Swapping side chains on a minibinder for a PilZ domain protein

The target is a PilZ domain-containing protein from Pseudomonas.

Target sequence: MSQTYQGTASVLLASRHLGVEPDECLNENVTVRLSESGTPTIARLEVDQPVQWPGHANHVEVRLPDGSVVKGVIVEINRQAEHAAWLTFSLDD

Starting minibinder: SFERIALLTVMAMTDEQEVEEDLRKLLRKFMRFMSRREAERIVVRALRLYYREERRRASGRRRRRLRREERRFIRTARRVARELEREMRQ

Predicted complex (target, then binder):
């Protein structure tokens, strides 16, 4: 069964590389759809509004209103000019 | 695929002091689905692919440092995989 969340969240997008200070973009109060499926578990994050992206984003952290955090390395990004962006990431345990 | 996830994870490591913990998290995630030997092989290959590309962009002292770093992190990945295997068999 996939887990699905729809609502607001805090979305931190980062560019992380060994020996380099991370370049981070924090986006608060973002309307998202978050779902999980697959083996290994892959999460899909859809955002319905423009967000700030660092160059070469490769990591995401989603903080939900209940304080829980879902994070991991980005596997795929699809950025659309029309507000519809989504990405997938491999969940950290 | 597991191989792609491993490479992307290695590329996203940020701090040499945290590499061991990052490798531990990755190996633990994979070992939920495969043997220690299989997980170790995938992560070691990802490290080799990453450092091969980094060396292509480097020369001289930097290339030698990257080779030493690669060897160190491969040893770390193998040690951590064995540690996790022991913990999981308890």
């Amino acid at each position: 069964m996939s887990q699905t969340y729809q609502g607001t969240a805090s979305v931190l997008l980062a560019s992380r590389h060994l020996g380099v200070e991370p370049d981070e973009c924090l986006n608060e109060n973002v309307t998202v759809r978050l779902s999980e499926s697959g083996t290994p578990t892959i999460a899909r994050l859809e955002v319905d509004q423009p967000v700030q992206w660092p160059g070469h984003a490769n990591h995401v952290e989603v903080r939900l209103p209940d304080g829980s955090v879902v994070k991991g390395v980005i596997v795929e990004i699809n950025r659309q000019a029309e507000h519809a962006a989504w990405l997938t990431f491999s969940l950290d345990d | 695929s597991f191989e792609r996830i491993a490479l992307l994870t290695v590329m996203a490591m940020t701090d040499e002091q945290e590499v061991e913990e990052d490798l531990r998290k990755l190996l633990r995630k994979f070992m939920r689905f495969m043997s220690r030997r299989e997980a170790e092989r995938i992560v070691v290959r990802a490290l080799r692919l990453y450092y091969r590309e980094e060396r292509r962009r480097a020369s001289g002292r930097r290339r030698r440092r990257l080779r030493r770093e690669e060897r160190r992190f491969i040893r770390t990945a193998r040690r951590v995989a064995r540690e996790l295997e022991r913990e999981m068999r308890q």

Every structure and binding outcome here comes from a computed prediction, not a measurement.

Design 1. Problem: A12I and R28Q replace the binder's Ala12, in helix 1, which brushes the target's Arg16, Asn58 and Val73, and its Arg28, in helix 2, which grazes target Asp93. Is this variant a weaker or stronger partner? Solution: Far weaker, the prediction says. No reliable bound arrangement emerges. Branched isoleucine may crowd a spot that suits alanine, though either swap could be responsible.

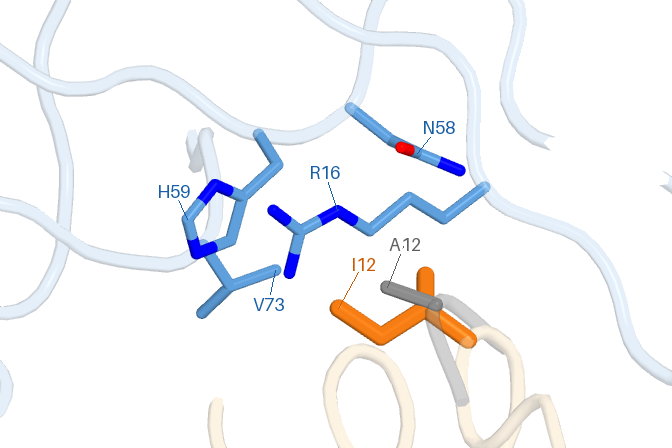
A12I beside target Arg16, Asn58, His59 and Val73, with the old side chain gray, the new one orange and target residues blue. Throughout, dashed lines are the polar contacts of just the one model drawn; the text counts only contacts that most of the models share.

Design 2. Problem: The binder's Leu8, in helix 1, rests against target Val75, and its loop residue Asp15 skims target Leu18. With L8I and D15E, does it hold on as well as before? Solution: No, it is predicted to hold less well. Its placement becomes uncertain. Both swaps keep their chemical class, so side-chain shape or length probably matters at one site or both.

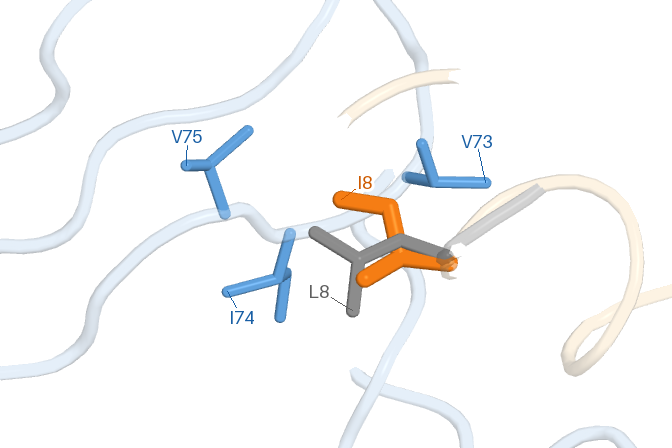
L8I beside target Val73, Ile74 and Val75.

Design 3. Problem: A12H and T14D change the binder's lightly touching Ala12 and its loop residue Thr14, which lies against target Arg16 and shares a backbone hydrogen bond with target Gly19. Will the target be bound less tightly? Solution: Yes, far less tightly in the model. No dependable complex forms. Histidine may be too bulky, or aspartate may suit the loop poorly despite the nearby arginine.

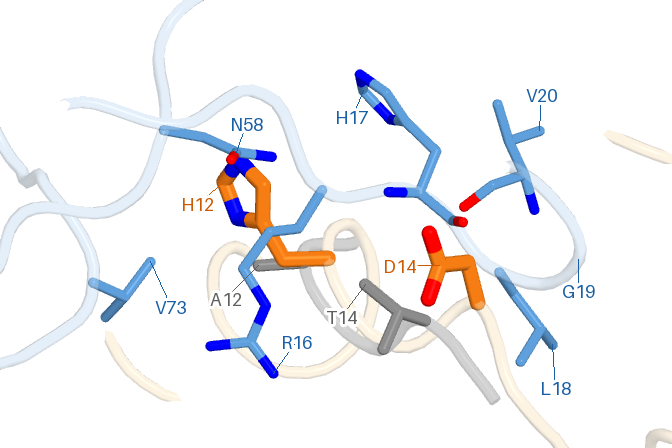
T14D and A12H overlaid on the working design's pose, near target Arg16, Gly19, Asn58 and Val73.

Design 4. Problem: The binder's Lys29, in helix 2, hydrogen-bonds to the target's Ser90 and Leu91 backbone, while binder Asp15 grazes target Leu18. Do D15N and K29E leave binding unchanged? Solution: No, predicted binding drops sharply. The binder cannot be placed with confidence. Glutamate cannot donate hydrogen bonds as lysine does, a plausible cause, although D15N may contribute.

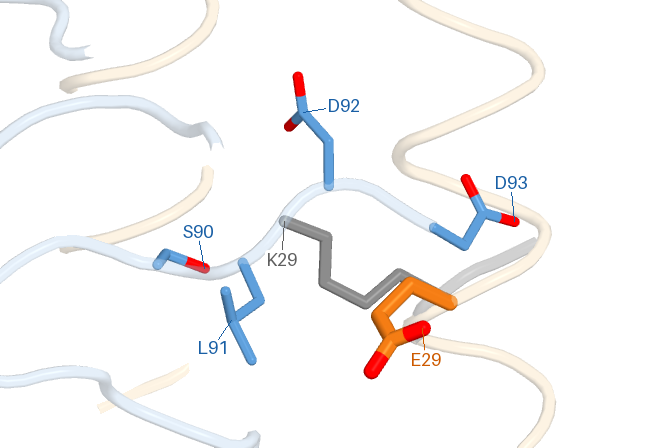
K29E overlaid on the working design's pose, near target Ser90, Leu91, Asp92 and Asp93.

Design 5. Problem: T14V trades a hydroxyl for a methyl where the binder's loop meets target Arg16 and Gly19. Would this variant be preferred over the working design? Solution: No, they are expected to bind about equally, so the swap is not kept. Valine retains both contacts and adds packing against target Pro22. The hydroxyl seems dispensable.

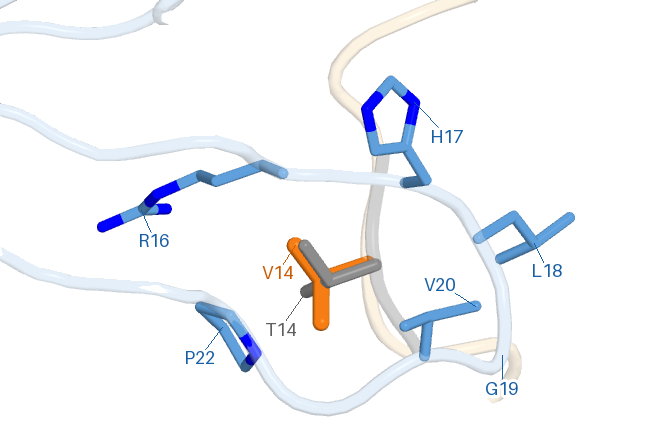
T14V near target Arg16, Gly19 and Pro22.

Design 6. Problem: T14H puts a ring at that same loop site by target Arg16 and Gly19, and E69Q neutralizes a helix 4 residue that brushes target Leu18. Is the result a weaker or stronger partner? Solution: Stronger, by prediction, and both swaps enter the working design. Binder His14 keeps the old contacts and also reaches target His17 and Pro22, while binder Gln69 stays peripheral. The broader packing may help, even though binder Lys25 now sits near the like-charged target Lys71, but neither swap can be credited alone.

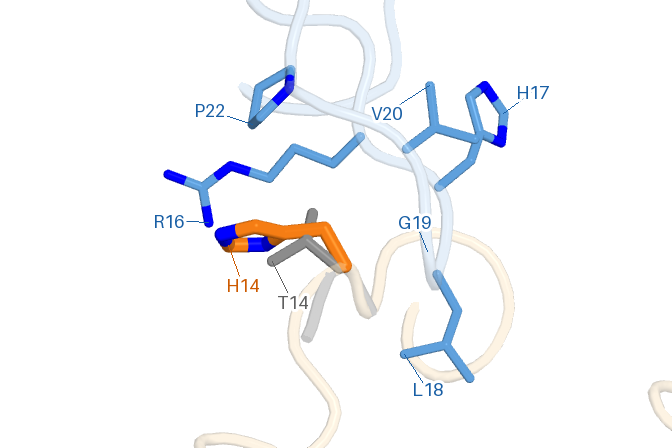
T14H near target Arg16, His17, Gly19 and Pro22.

Design 7. Problem: The binder's loop residue Met13 shares a backbone hydrogen bond with target Leu18. Does the M13F variant hold on as well as before? Solution: Yes, and even better in the model, so the swap is carried forward. The backbone bond persists, binder Lys29 gains packing against target Pro40, and binder His14 loses it with target His17. The rigid, nonpolar ring may steady the loop, though its own contacts reveal no gain.

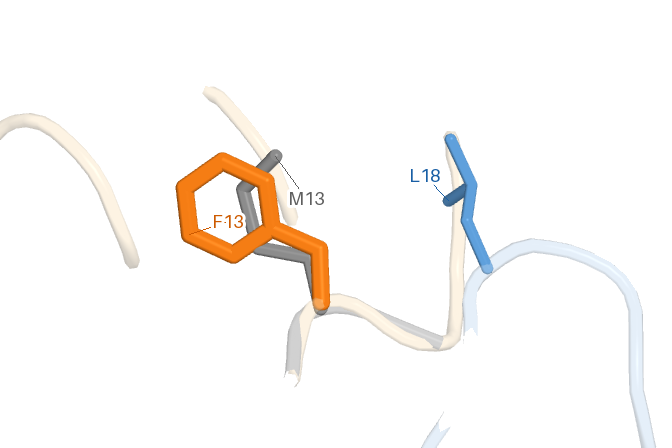
M13F beside target Leu18.

Design 8. Problem: Y50F and Y51R replace two tyrosines in the binder's helix 3, both just grazing target Leu18. Will the target be bound less tightly? Solution: No, about equally tightly as computed, and the working design stands. In the binder, Phe50 makes no lasting contact, Arg51 still grazes target Leu18, and Phe73 now leans on that leucine. The tyrosines probably contribute little directly.

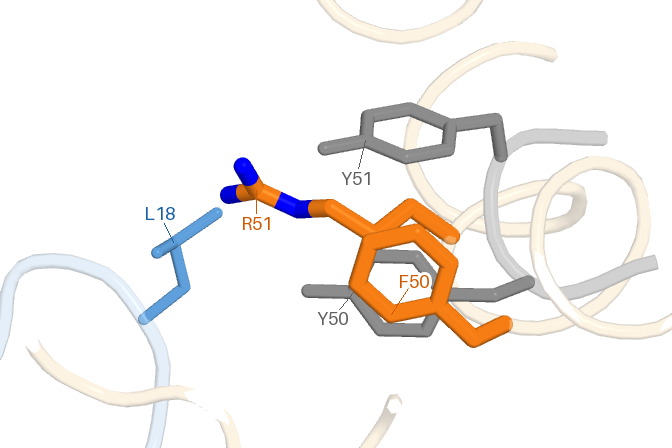
Y51R and Y50F near target Leu18.

Design 9. Problem: F13Y adds a hydroxyl to binder Phe13, whose backbone bonds to target Leu18. Does it leave binding unchanged? Solution: No, predicted binding goes down. The backbone bond survives, but binder Lys29 no longer rests on target Pro40. The ring's surroundings may accommodate a polar tip poorly.

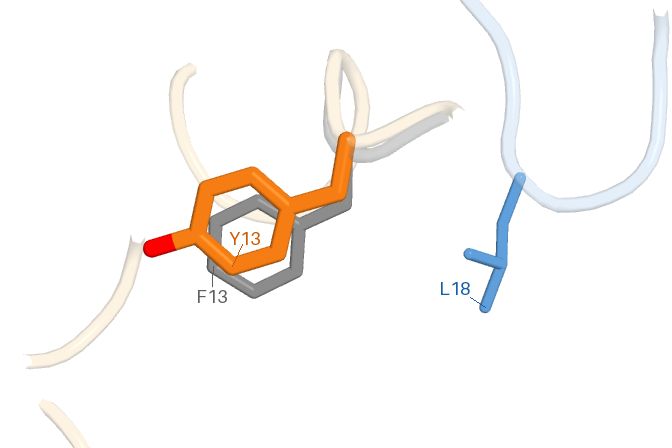
F13Y beside target Leu18.

Design 10. Problem: Binder Ala12 brushes target Arg16, Asn58 and Val73, and binder Arg28 now forms a salt bridge with target Asp93. Would a variant with A12D and R28N be preferred? Solution: No, the working design is predicted to bind far better. The variant finds no convincing placement. Asparagine lacks the charge for the salt bridge, and aspartate may put a charge in cramped quarters.

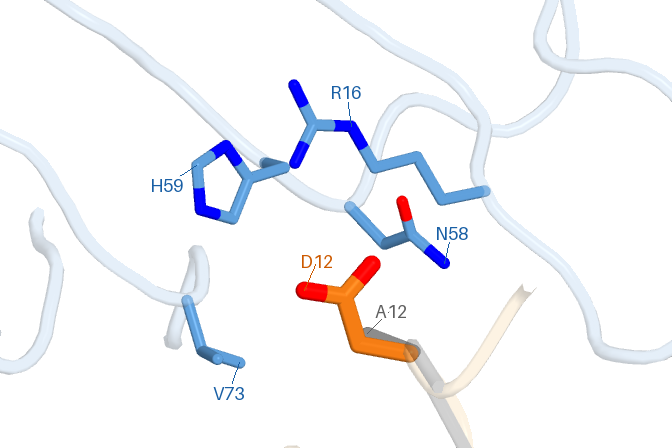
A12D beside target Arg16, Asn58, His59 and Val73.

Design 11. Problem: Binder Phe2, in helix 1, covers target Thr39 and Pro40, while binder Lys29 touches that proline and bonds to target Ser90 and Leu91. Do F2N and K29Q make a weaker or stronger partner? Solution: Weaker, the model suggests. Both new residues make only glancing contact, and binder Ile5 loses its packing against target Pro40. Lost nonpolar cover and lost hydrogen bonds could each contribute.

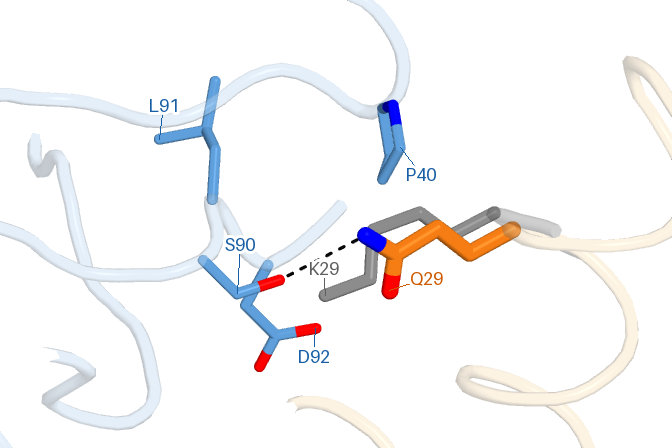
K29Q near target Pro40, Ser90, Leu91 and Asp92.

Design 12. Problem: Binder Phe33, in helix 2, also lies against target Thr39 and Pro40, and binder Tyr50 skims target Leu18. After F33H and Y50V, is the hold as good as before? Solution: No, the predicted hold is weaker. Binder His33 keeps only target Thr39, and binder Val50 has no steady partner. Elsewhere, binder Glu16 gains packing with target Leu18, while binder His14 leaves target Pro22. The smaller, more polar ring may cover target Pro40 poorly, though Y50V could also matter.

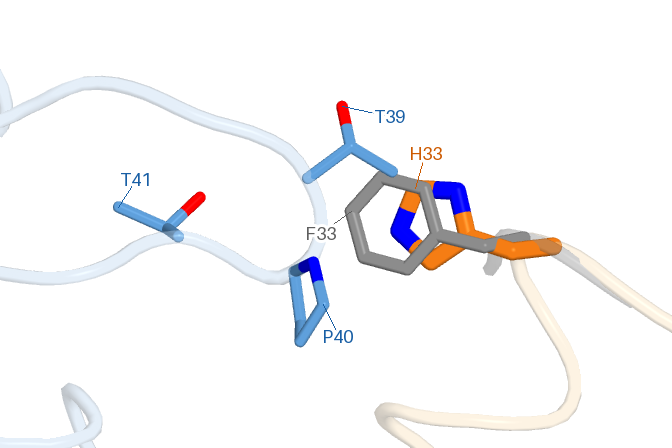
F33H beside target Thr39, Pro40 and Thr41.

Design 13. Problem: Binder Met11, in helix 1, brushes target Arg16, His17 and Asn58. Binder His14 packs against target Arg16 and Pro22 and hydrogen-bonds to target Arg16 and Gly19. Will binding be less tight after M11E and H14V? Solution: No, it is predicted to be tighter, and both swaps join the working design. Binder Val14 keeps all but the bond to the arginine, binder Glu11 still touches lightly, and binder Lys25 is no longer close to target Lys71. Glutamate may complement the nearby arginine's charge, but the swaps' effects cannot be separated.

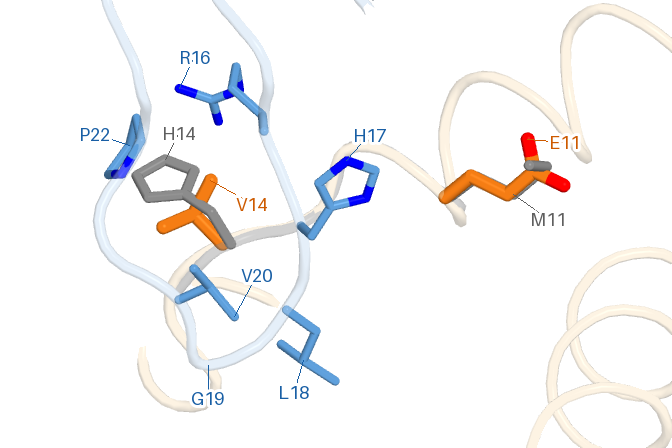
H14V and M11E near target Arg16, His17, Gly19 and Pro22.

Design 14. Problem: F13G and F33M remove two binder rings, one where the backbone bonds to target Leu18 and one lying on target Thr39 and Pro40. Is binding unchanged? Solution: No, computed binding falls steeply. No trustworthy complex emerges. Glycine may loosen the loop, and flexible methionine may be a poor substitute for a flat ring.

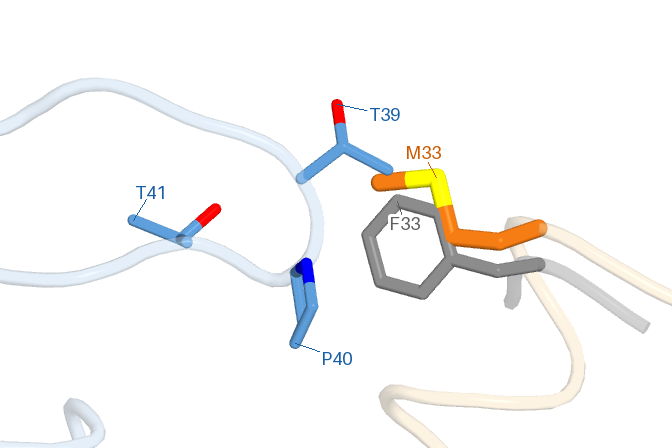
F33M beside target Thr39, Pro40 and Thr41.

Design 15. Problem: V19F enlarges binder Val19, a helix 2 residue just within reach of target Leu18. Would this variant be preferred? Solution: No, the working design binds far better in the model. The phenylalanine makes no stable target contact, and binder Lys25 again approaches target Lys71. The ring may disturb the binder's own packing, since the contacts hardly explain so large a loss.

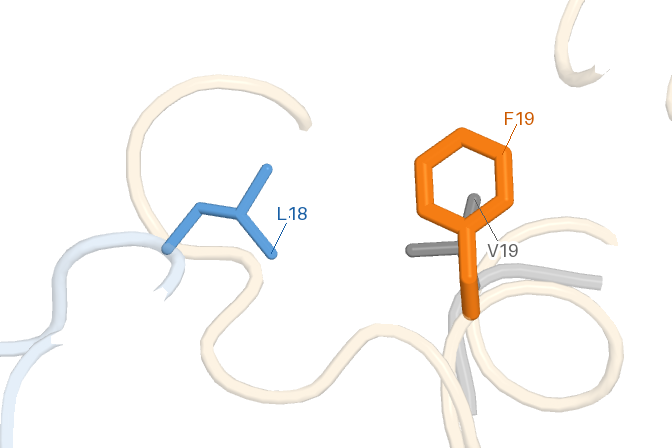
V19F near target Leu18.

Design 16. Problem: K29Q alone replaces the binder lysine that bonds to target Ser90 and Leu91. Is this variant a weaker or stronger partner? Solution: Much weaker, by prediction. Glutamine keeps the bond to the serine but loses the one to the leucine's backbone. Lysine's positive charge probably matters too, with target Asp92 and Asp93 nearby.

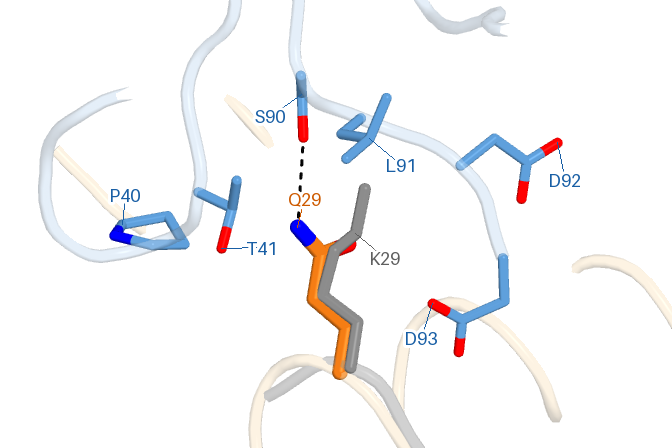
K29Q near target Ser90, Leu91, Asp92 and Asp93.

Design 17. Problem: Binder Glu11 grazes target Arg16, His17 and Asn58, and binder Phe13 bonds through its backbone to target Leu18. With E11L and F13M, does the binder hold on as well? Solution: No, its modelled hold is far weaker. The backbone bond remains and binder Leu11 adds only a light touch on target Leu18, so contacts explain little. Design 7 suggests that returning to methionine costs something, and losing the negative charge may add to it.

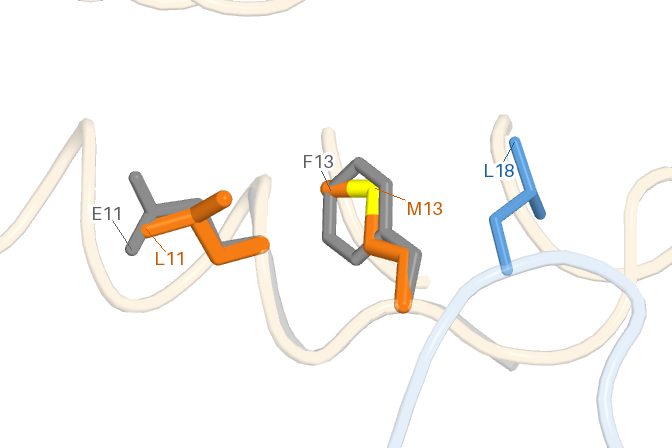
F13M and E11L near target Leu18.

Design 18. Problem: Binder Ala12 now makes a backbone hydrogen bond to target Arg16, while binder Arg28 has no lasting contact. Will the target be bound less tightly after A12E and R28K? Solution: Yes, far less tightly as predicted. Binder Glu12 gives up that bond, instead bonding to target His59 and pressing against it and target Val73, while binder Lys28 stays unengaged. The longer glutamate may push the binder out of position, although it is not tested alone.

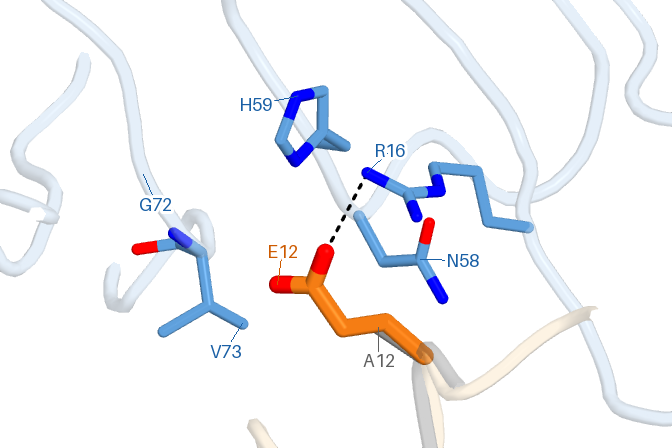
A12E near target Arg16, His59 and Val73.

Design 19. Problem: Binder Thr9, in helix 1, skims target Val73, and binder Glu16, in helix 2, skims target Leu18. Do T9M and E16I leave binding unchanged? Solution: No, expected binding goes down. Both new side chains pack against those neighbors, but binder Phe2 loses target Thr39, and the binder's Ile5 and Lys29 lose their packing and hydrogen bond, respectively, with target Ser90. The local gains seem to unseat the binder elsewhere.

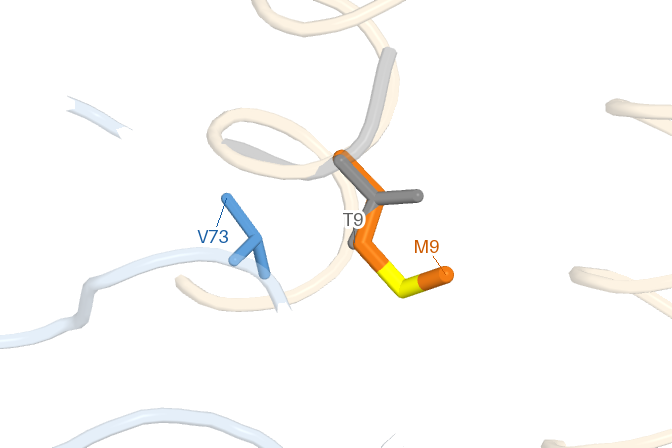
T9M beside target Val73.

The best overall is design 13, which differs from the start by M11E, M13F, T14V and E69Q and is predicted to bind far better.

Final sequence: SFERIALLTVEAFVDEQEVEEDLRKLLRKFMRFMSRREAERIVVRALRLYYREERRRASGRRRRRLRRQERRFIRTARRVARELEREMRQ

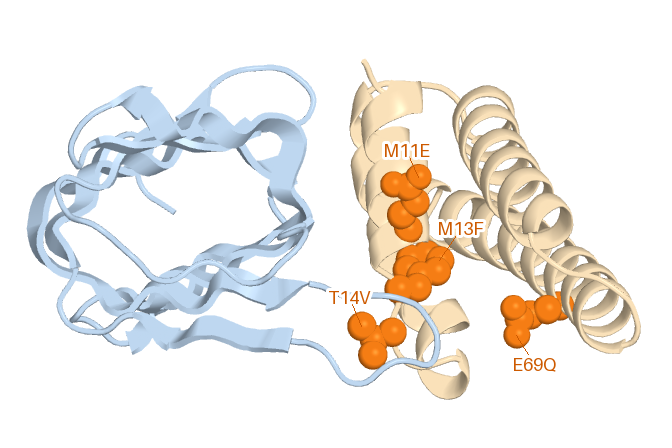
The final complex, with the target pale blue, the binder pale orange and side chains that differ from the start as orange spheres.

The predictions favor a binder with nonpolar cover: aromatic Phe2 and Phe33 over target Thr39 and Pro40, Ile5 against target Pro40 and Ser90, and Leu8 on target Val73 and Val75. They strongly favor lysine at binder position 29, bonding to target Ser90 and Leu91. Binder Arg4 adds a bond to the backbone of target Val75, and binder Arg32 a salt bridge with target Asp93.

Binder positions 12 to 14 meet the target's Arg16, Leu18 and Gly19 through backbone hydrogen bonds. Here the models prefer alanine at 12 and phenylalanine at 13, accept threonine, valine or histidine at 14, and may favor glutamate nearby at 11. They argue against removing the charge at 29, putting tyrosine at 13, placing a bulky ring at 19, or adding packing at the expense of existing contacts. Larger residues at 12 also look best avoided: every design carrying one is predicted to bind far worse, though each includes a second swap.